# Substitutions in an antibody Fv against a PemK/MazF family toxin

Target, a type II toxin-antitoxin system PemK/MazF family toxin from Alphaproteobacteria: MKRGAVVLAVVPGEYGKPRPAVVVQSNLFIPHHPSIIICPITSELQDTPISRLPVHSTKKNGLHLPSEIMIDKVIALHRKRIGPVIGALDEDTMLQLSRLLATFLGIAG

Starting Fv: VH: EVQLVESGAEVKKPGSSVKVSCKASGDGFNIFPFSWVRQAPGQGLEWMGGIVPVDDIANYAQKFQGRVTITADESTSTAYMELSSLRSEDTAVYYCARSGHRVGSEPPSYGGMDVWGQGTTVTVSS VL: QSALTQPASVSGSLGQSVTISCTGSSSNIGGYNDVSWYQQHPGKAPNLMIYDTNRASGVSNRFSGSKSGNTASLTISGLQAEDEADYYCSSAADPDTTVFGGGTKLTVL

The predicted pose of the binder on its target:
């Protein structure tokens, strides 16, 4: 499991059941840390440019429908809630996601 | 690869209870929905209920509310179904099944059961 | 009675196509994107063929699923002898529940 992997995860609360999520934690800390930081992925499209990043379904990323990465819902999950890897995002998408996270979290400025 | 191994056949008297186990192999037991589906002789499939182990939340078909209890034990990767107050019409094969992931489905469901146990025959007779 | 209505039986000759219907309501098929089809040979557990509009792993492209309104359909093209089996549809129904159709026996002539 690396940064950019698309995994199945159970987010506590309103999500309830497994859904896709992208790992955004640094590769340096993934093997050691008891939790994994992810952004959930949803097919409920809102088209909100800062809080959502559109992503197409592909064989490589393991998604079946046009989806959005939920930047505003970034969360740390216990490893127990992380299931199998179903795919990975490409480098261009991960670059865009990283910029949006930095902006949303106020790190870039 | 995930496999589901169910407990052996049971013969029960009316009014008693039965508890069937379903041991899962492979990774991800905690996060996948597990369902119990029964089939009476010559009849169709009937969804009884399911559970997502990590949240320990079970959901039941209305017909079985109050008689069925579905649980999961994460340490042994085993799901359980207990049916109480047995009647002759509860004679059936009881399947456990695991559902795959739900990309693009909102709200969550127990559909897409891609792994099945071989079934546990429960016979209720006096 | 099942909440999802299927014909009790259908038949077709080797090499032909058949379609099995599954009719529900807005509270199940019409309200969710979670309709599945299962094949069951005598004495065996059901086998997932279609979920949503996707074929399950290892399922021949002779099997296809579709949905319009409150009705889902399973189409089997190029009928083969091993396709003779019982077929069940299922759908999400109400939050957190699932229902099956009554089943359809397919006879290959």

The site combines a largely nonpolar patch (target L8, V10, P18, P20 and P84) with charged neighbours such as target K17, R19, E44 and R81. Heavy-chain I31 and F32 in CDR-H1 rest on the patch, while heavy-chain D55 in CDR-H2 forms a salt bridge with target R81. CDR-H3 reaches the target loops carrying K17, S43 and H64.

Numbering is sequential along each chain. All structures and outcomes here come from computation, not measurement.

## 1. Heavy-chain I31A

This substitution is predicted to weaken binding. Isoleucine lies against target L8, V10, R81 and G83, whereas the alanine variant cannot be placed reliably. A methyl group is probably too small to fill that space.

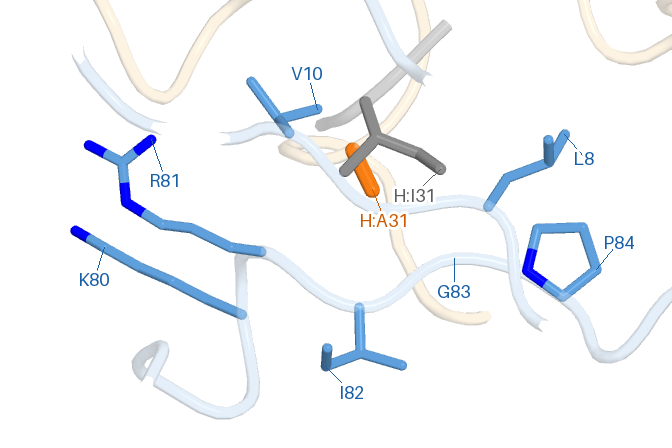
Heavy-chain I31A near target L8, V10 and R81, with the old side chain gray, the new one orange and target residues blue. Throughout, dashed lines are the polar contacts of just the one model drawn; a bond that most other predictions lack is treated as absent in the text.

## 2. Heavy-chain H101Y

Tyrosine at this CDR-H3 position is predicted to strengthen binding and is carried forward. Histidine meets only target L8; tyrosine also covers target P18 and P20. The larger ring plausibly suits these nonpolar prolines, although heavy-chain V103 loses contact with target L63.

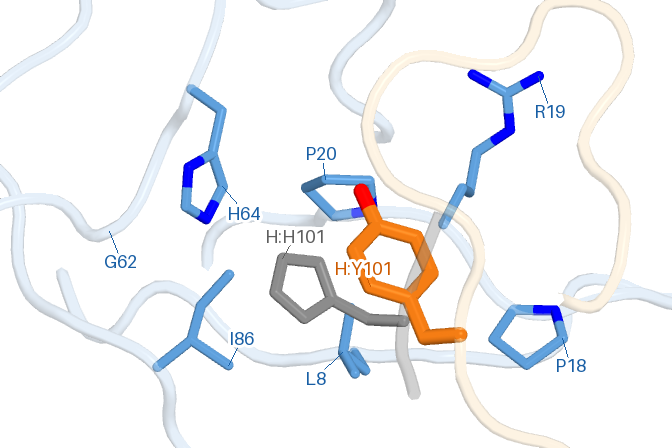
Heavy-chain H101Y beside target L8, P18 and P20.

## 3. Heavy-chain I31L and Y110R

The pair is predicted to be deleterious and is dropped. Leucine keeps target V10 and R81 but loses L8 and G83. In CDR-H3, arginine gives up tyrosine's packing against target K17 and only grazes target Y15. Either loss could matter, despite a new hydrogen bond from heavy-chain N30 to the target K80 backbone.

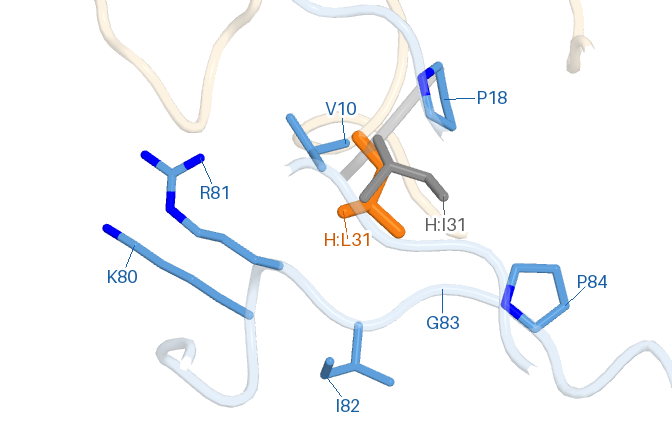
Heavy-chain I31L with target V10, R81 and G83.

## 4. Heavy-chain I31N

Asparagine is predicted to weaken binding greatly. The model gives no dependable pose, so new contacts are unknown. A polar amide is likely a poor replacement for isoleucine against target L8 and V10.

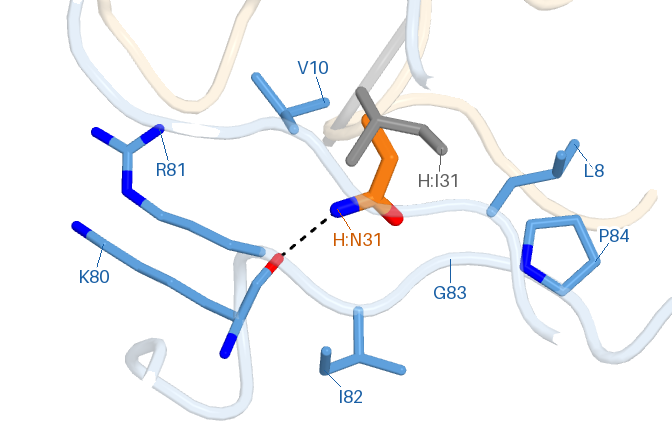
Heavy-chain I31N near target L8, V10 and G83.

## 5. Heavy-chain F32I

The prediction for F32I is deleterious. Phenylalanine spans target L8, P18 and P84, while isoleucine holds no consistent contact, and heavy-chain Y101 also loses target P18. The ring seems to supply reach that a shorter hydrophobic side chain lacks.

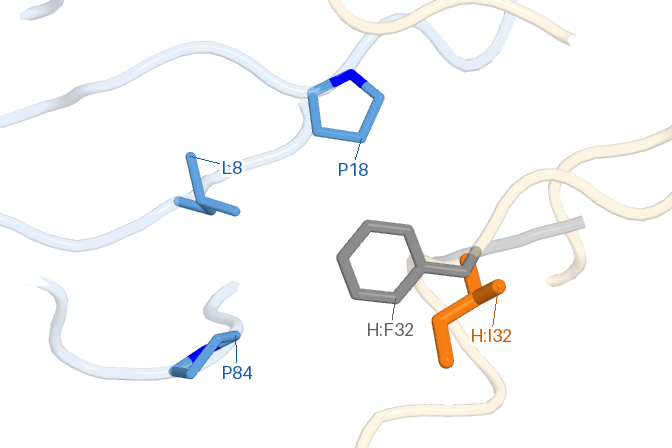
Heavy-chain F32I alongside target L8, P18 and P84.

## 6. Heavy-chain S109A

This CDR-H3 substitution is predicted to be beneficial and joins the best design so far. Serine and alanine both merely brush target K17, so direct contacts do not explain the gain. Neighbouring heavy-chain P108 now meets target Y15, which may reflect a better-seated loop.

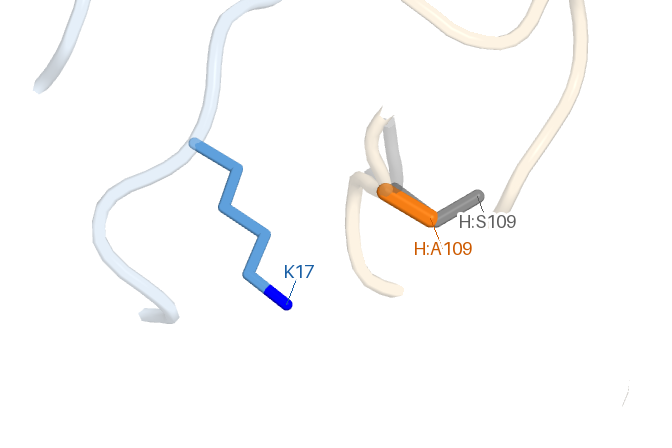
Heavy-chain S109A next to target K17.

## 7. Heavy-chain I31F

Predicted binding weakens sharply. Phenylalanine retains target V10 and G83 and adds I82, but loses L8, P18 and R81. The Fv shifts, and although contacts form elsewhere, heavy-chain F32 leaves target L8 and P84. The ring appears too bulky for isoleucine's place.

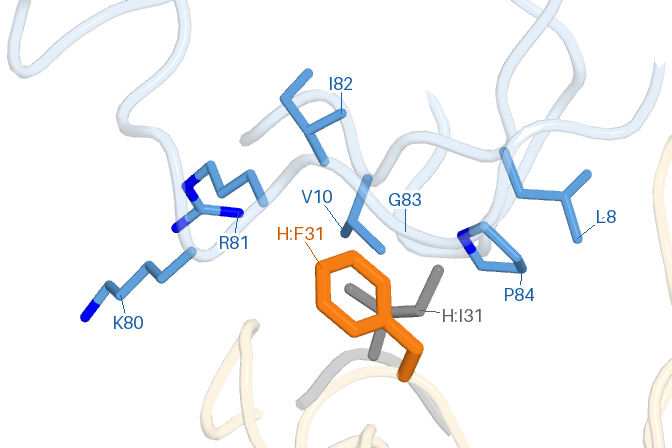
Heavy-chain I31F among target L8, V10, I82 and G83.

## 8. Heavy-chain P108W

Tryptophan here is predicted to be strongly deleterious. Proline nestles against target Y15, K17 and R19; tryptophan only skims K17, and heavy-chain P107 loses target Y15. The compact, rigid proline may hold CDR-H3 in a shape that fits this target loop.

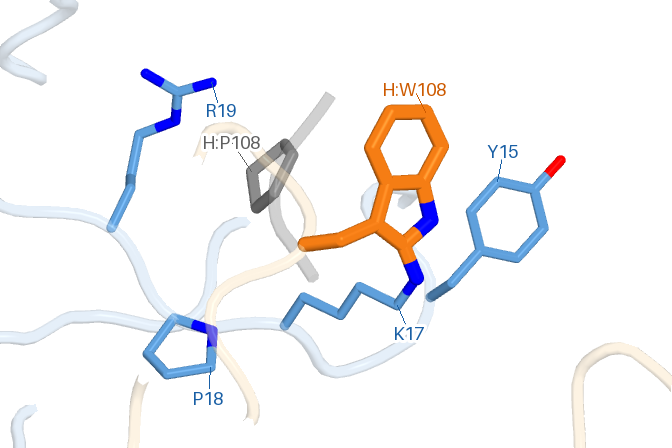
Heavy-chain P108W with target Y15, K17 and R19.

## 9. Heavy-chain D27L

This CDR-H1 substitution is predicted to weaken binding. Both side chains contact target P84, so the local contacts offer no explanation. Elsewhere, heavy-chain P108 loses target Y15, possibly an indirect effect.

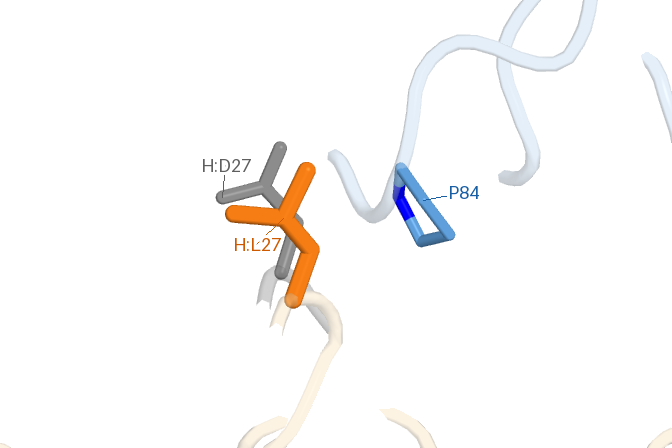
Heavy-chain D27L beside target P84.

## 10. Heavy-chain D55E

Lengthening the acid is predicted to be deleterious. In the best design so far, aspartate only just reaches target R81; glutamate forms a salt bridge with it and meets target G16. However, heavy-chain I31 loses target P18 and heavy-chain P108 loses target Y15. The lost packing may outweigh the charge pair.

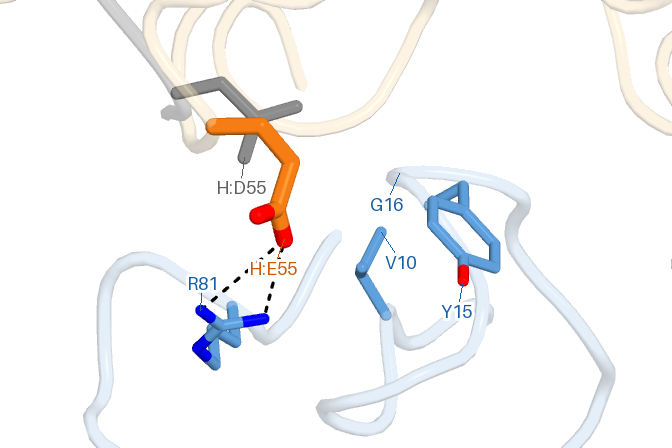
Heavy-chain D55E near target G16 and R81.

## 11. Heavy-chain I31W and D55W

Together, these are predicted to weaken binding severely. The variant has no trustworthy pose to compare with isoleucine's fit around target L8 and V10. Crowding is plausible, as with heavy-chain I31F, but the blame cannot be divided between the tryptophans.

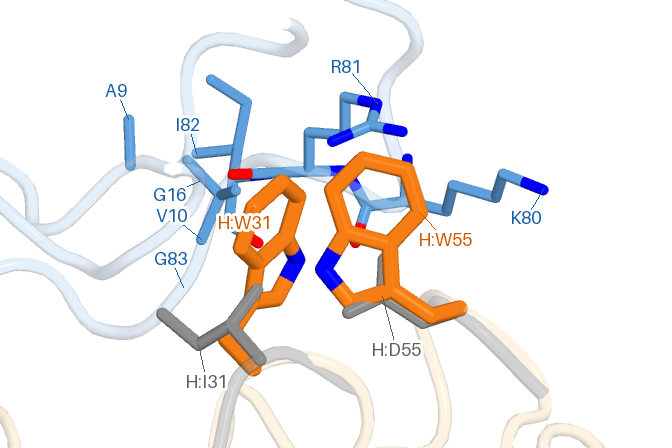
Heavy-chain I31W and D55W laid onto the earlier design's pose, near target V10, G16 and R81.

## 12. Heavy-chain V103E

Glutamate in this part of CDR-H3 is predicted to strengthen binding and is kept. Valine contacts only target H64. Glutamate lies along target P20, L63 and H64, hydrogen-bonding to H64 and to the backbone of H64 and L65, while its own backbone bonds to target S43.

The carboxylate probably satisfies polar groups that valine cannot. The pose also shifts, adding hydrogen bonds from the backbones of heavy-chain G100 and S105 to target K17 and E44, respectively. Heavy-chain E106 loses a hydrogen bond to target T42 but escapes the like charge of target E44.

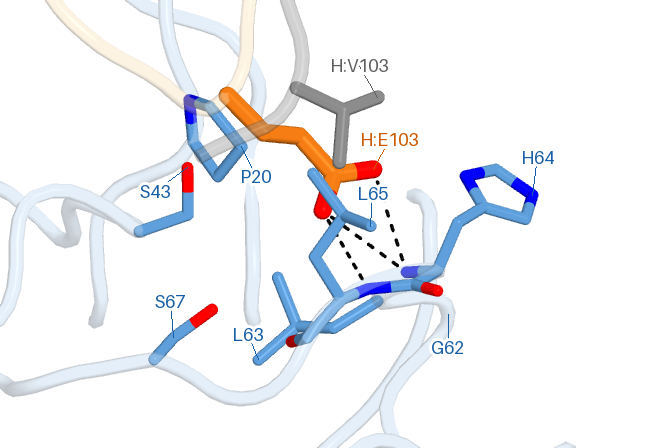
Heavy-chain V103E with target P20, S43, H64 and L65, the old binder laid onto the new pose.

## 13. Heavy-chain R102V

R102V is predicted to be beneficial and is retained. The backbone hydrogen bond to target P18 survives, and valine adds packing against target K17 and R19. Removing a positive charge beside these basic residues may also help. The gain comes even though heavy-chain E103 loses target L63 and heavy-chain S105 loses its backbone bond to target E44.

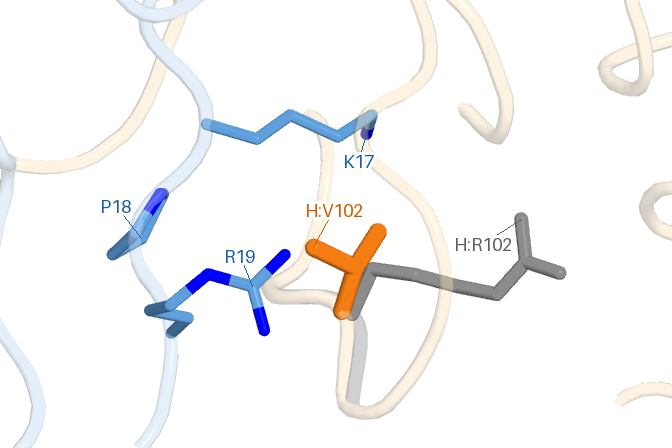
Heavy-chain R102V alongside target K17, P18 and R19.

## 14. Heavy-chain P33Y and Y101A

This variant is predicted to be highly deleterious. In CDR-H1, proline touches target K17, whereas tyrosine finds no lasting partner. Alanine keeps target L8 and P18 but loses P20. The pose moves, and the heavy-chain G100 bond to target K17 breaks. Losing the heavy-chain Y101 ring is a plausible cost, but neither substitution is tested alone.

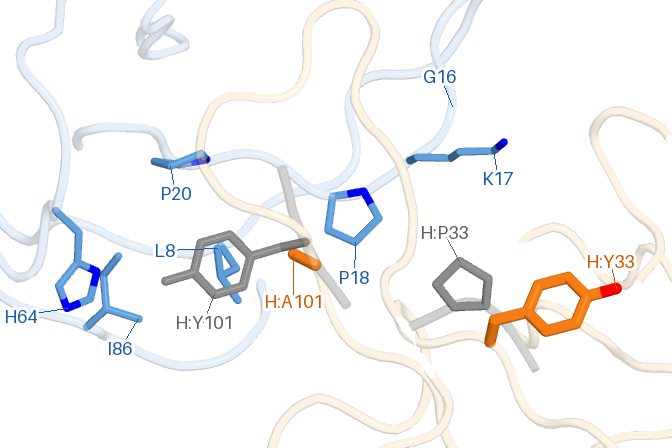
Heavy-chain P33Y and Y101A near target L8, K17, P18 and P20.

## 15. Heavy-chain V52I and light-chain D94S

The combination is predicted to strengthen binding, and both substitutions are carried forward. In CDR-H2, isoleucine settles against target G16, which valine scarcely reaches, while heavy-chain V54 loses target V10. Light-chain position 94 in CDR-L3 has no persistent contact before or after. The added packing may help, but an indirect effect of removing the charge cannot be excluded.

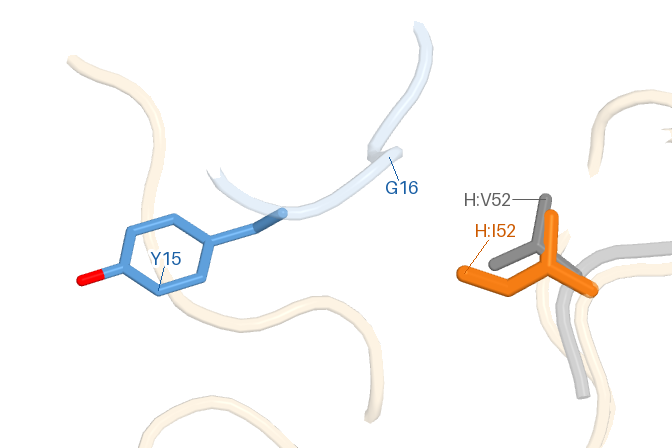
Heavy-chain V52I beside target Y15 and G16.

## 16. Heavy-chain P33A

Alanine is predicted to be neutral, so proline stays. Proline now makes only glancing contact with target P18, and alanine has no regular contact. Heavy-chain I52 also loses target G16 without evident cost. The proline ring seems to contribute little here.

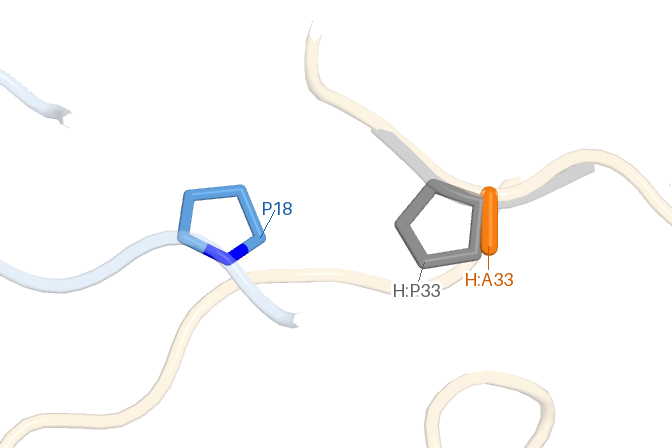
Heavy-chain P33A next to target P18.

## 17. Heavy-chain I52L

Predicted binding is about unchanged, and isoleucine remains. Leucine trades packing against target G16 for a faint touch on Y15, while the heavy-chain V54 backbone gains a hydrogen bond to target K80. These changes may cancel, or the G16 contact may matter little.

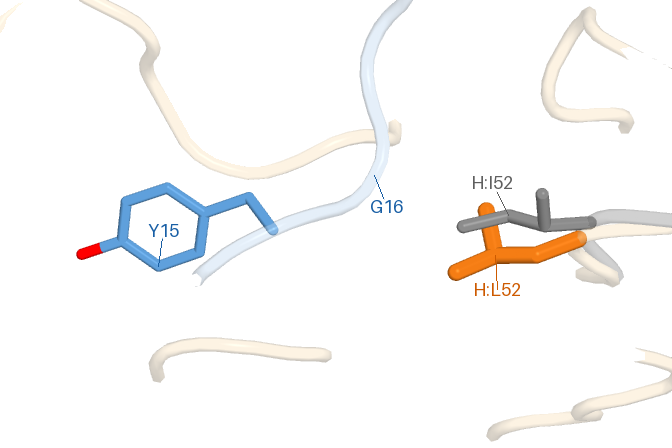
Heavy-chain I52L with target Y15 and G16.

## The final design and what the target wants

The best design overall is variant 15, carrying heavy-chain V52I, H101Y, R102V, V103E and S109A with light-chain D94S. It is predicted to bind far more strongly than the start, and its interface is modelled with confidence.

Final Fv: VH: EVQLVESGAEVKKPGSSVKVSCKASGDGFNIFPFSWVRQAPGQGLEWMGGIIPVDDIANYAQKFQGRVTITADESTSTAYMELSSLRSEDTAVYYCARSGYVEGSEPPAYGGMDVWGQGTTVTVSS VL: QSALTQPASVSGSLGQSVTISCTGSSSNIGGYNDVSWYQQHPGKAPNLMIYDTNRASGVSNRFSGSKSGNTASLTISGLQAEDEADYYCSSAASPDTTVFGGGTKLTVL

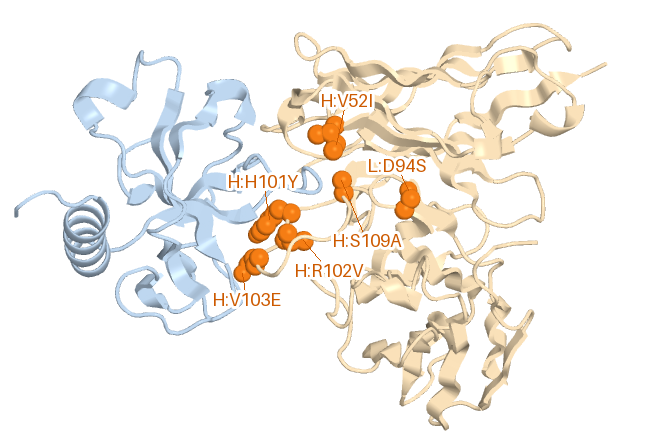
The final complex, with the target pale blue, the binder pale orange and side chains that differ from the start as orange spheres.

On the target's nonpolar patch, the predictions favor closely fitted side chains: isoleucine at heavy-chain 31, phenylalanine at 32 and tyrosine at 101. Heavy-chain 31 looks especially selective, since smaller, polar and aromatic replacements each fare worse alone.

Along target Y15 to R19, they favor compact, uncharged residues: heavy-chain V102, P108 and A109. Hydrogen bonds complete the fit, with heavy-chain E103 engaging target S43, H64 and L65, and heavy-chain E106 the backbone of target Y15 to K17. Target K17 also bonds to the CDR-H3 backbone and light-chain Y51.

Aspartate is preferred over leucine at heavy-chain 27 and over glutamate at 55, whereas heavy-chain 33 tolerates alanine and 52 accepts isoleucine or leucine. The predictions argue against bulky rings at heavy-chain 31 and 108, and against gaining a salt bridge at the expense of existing packing.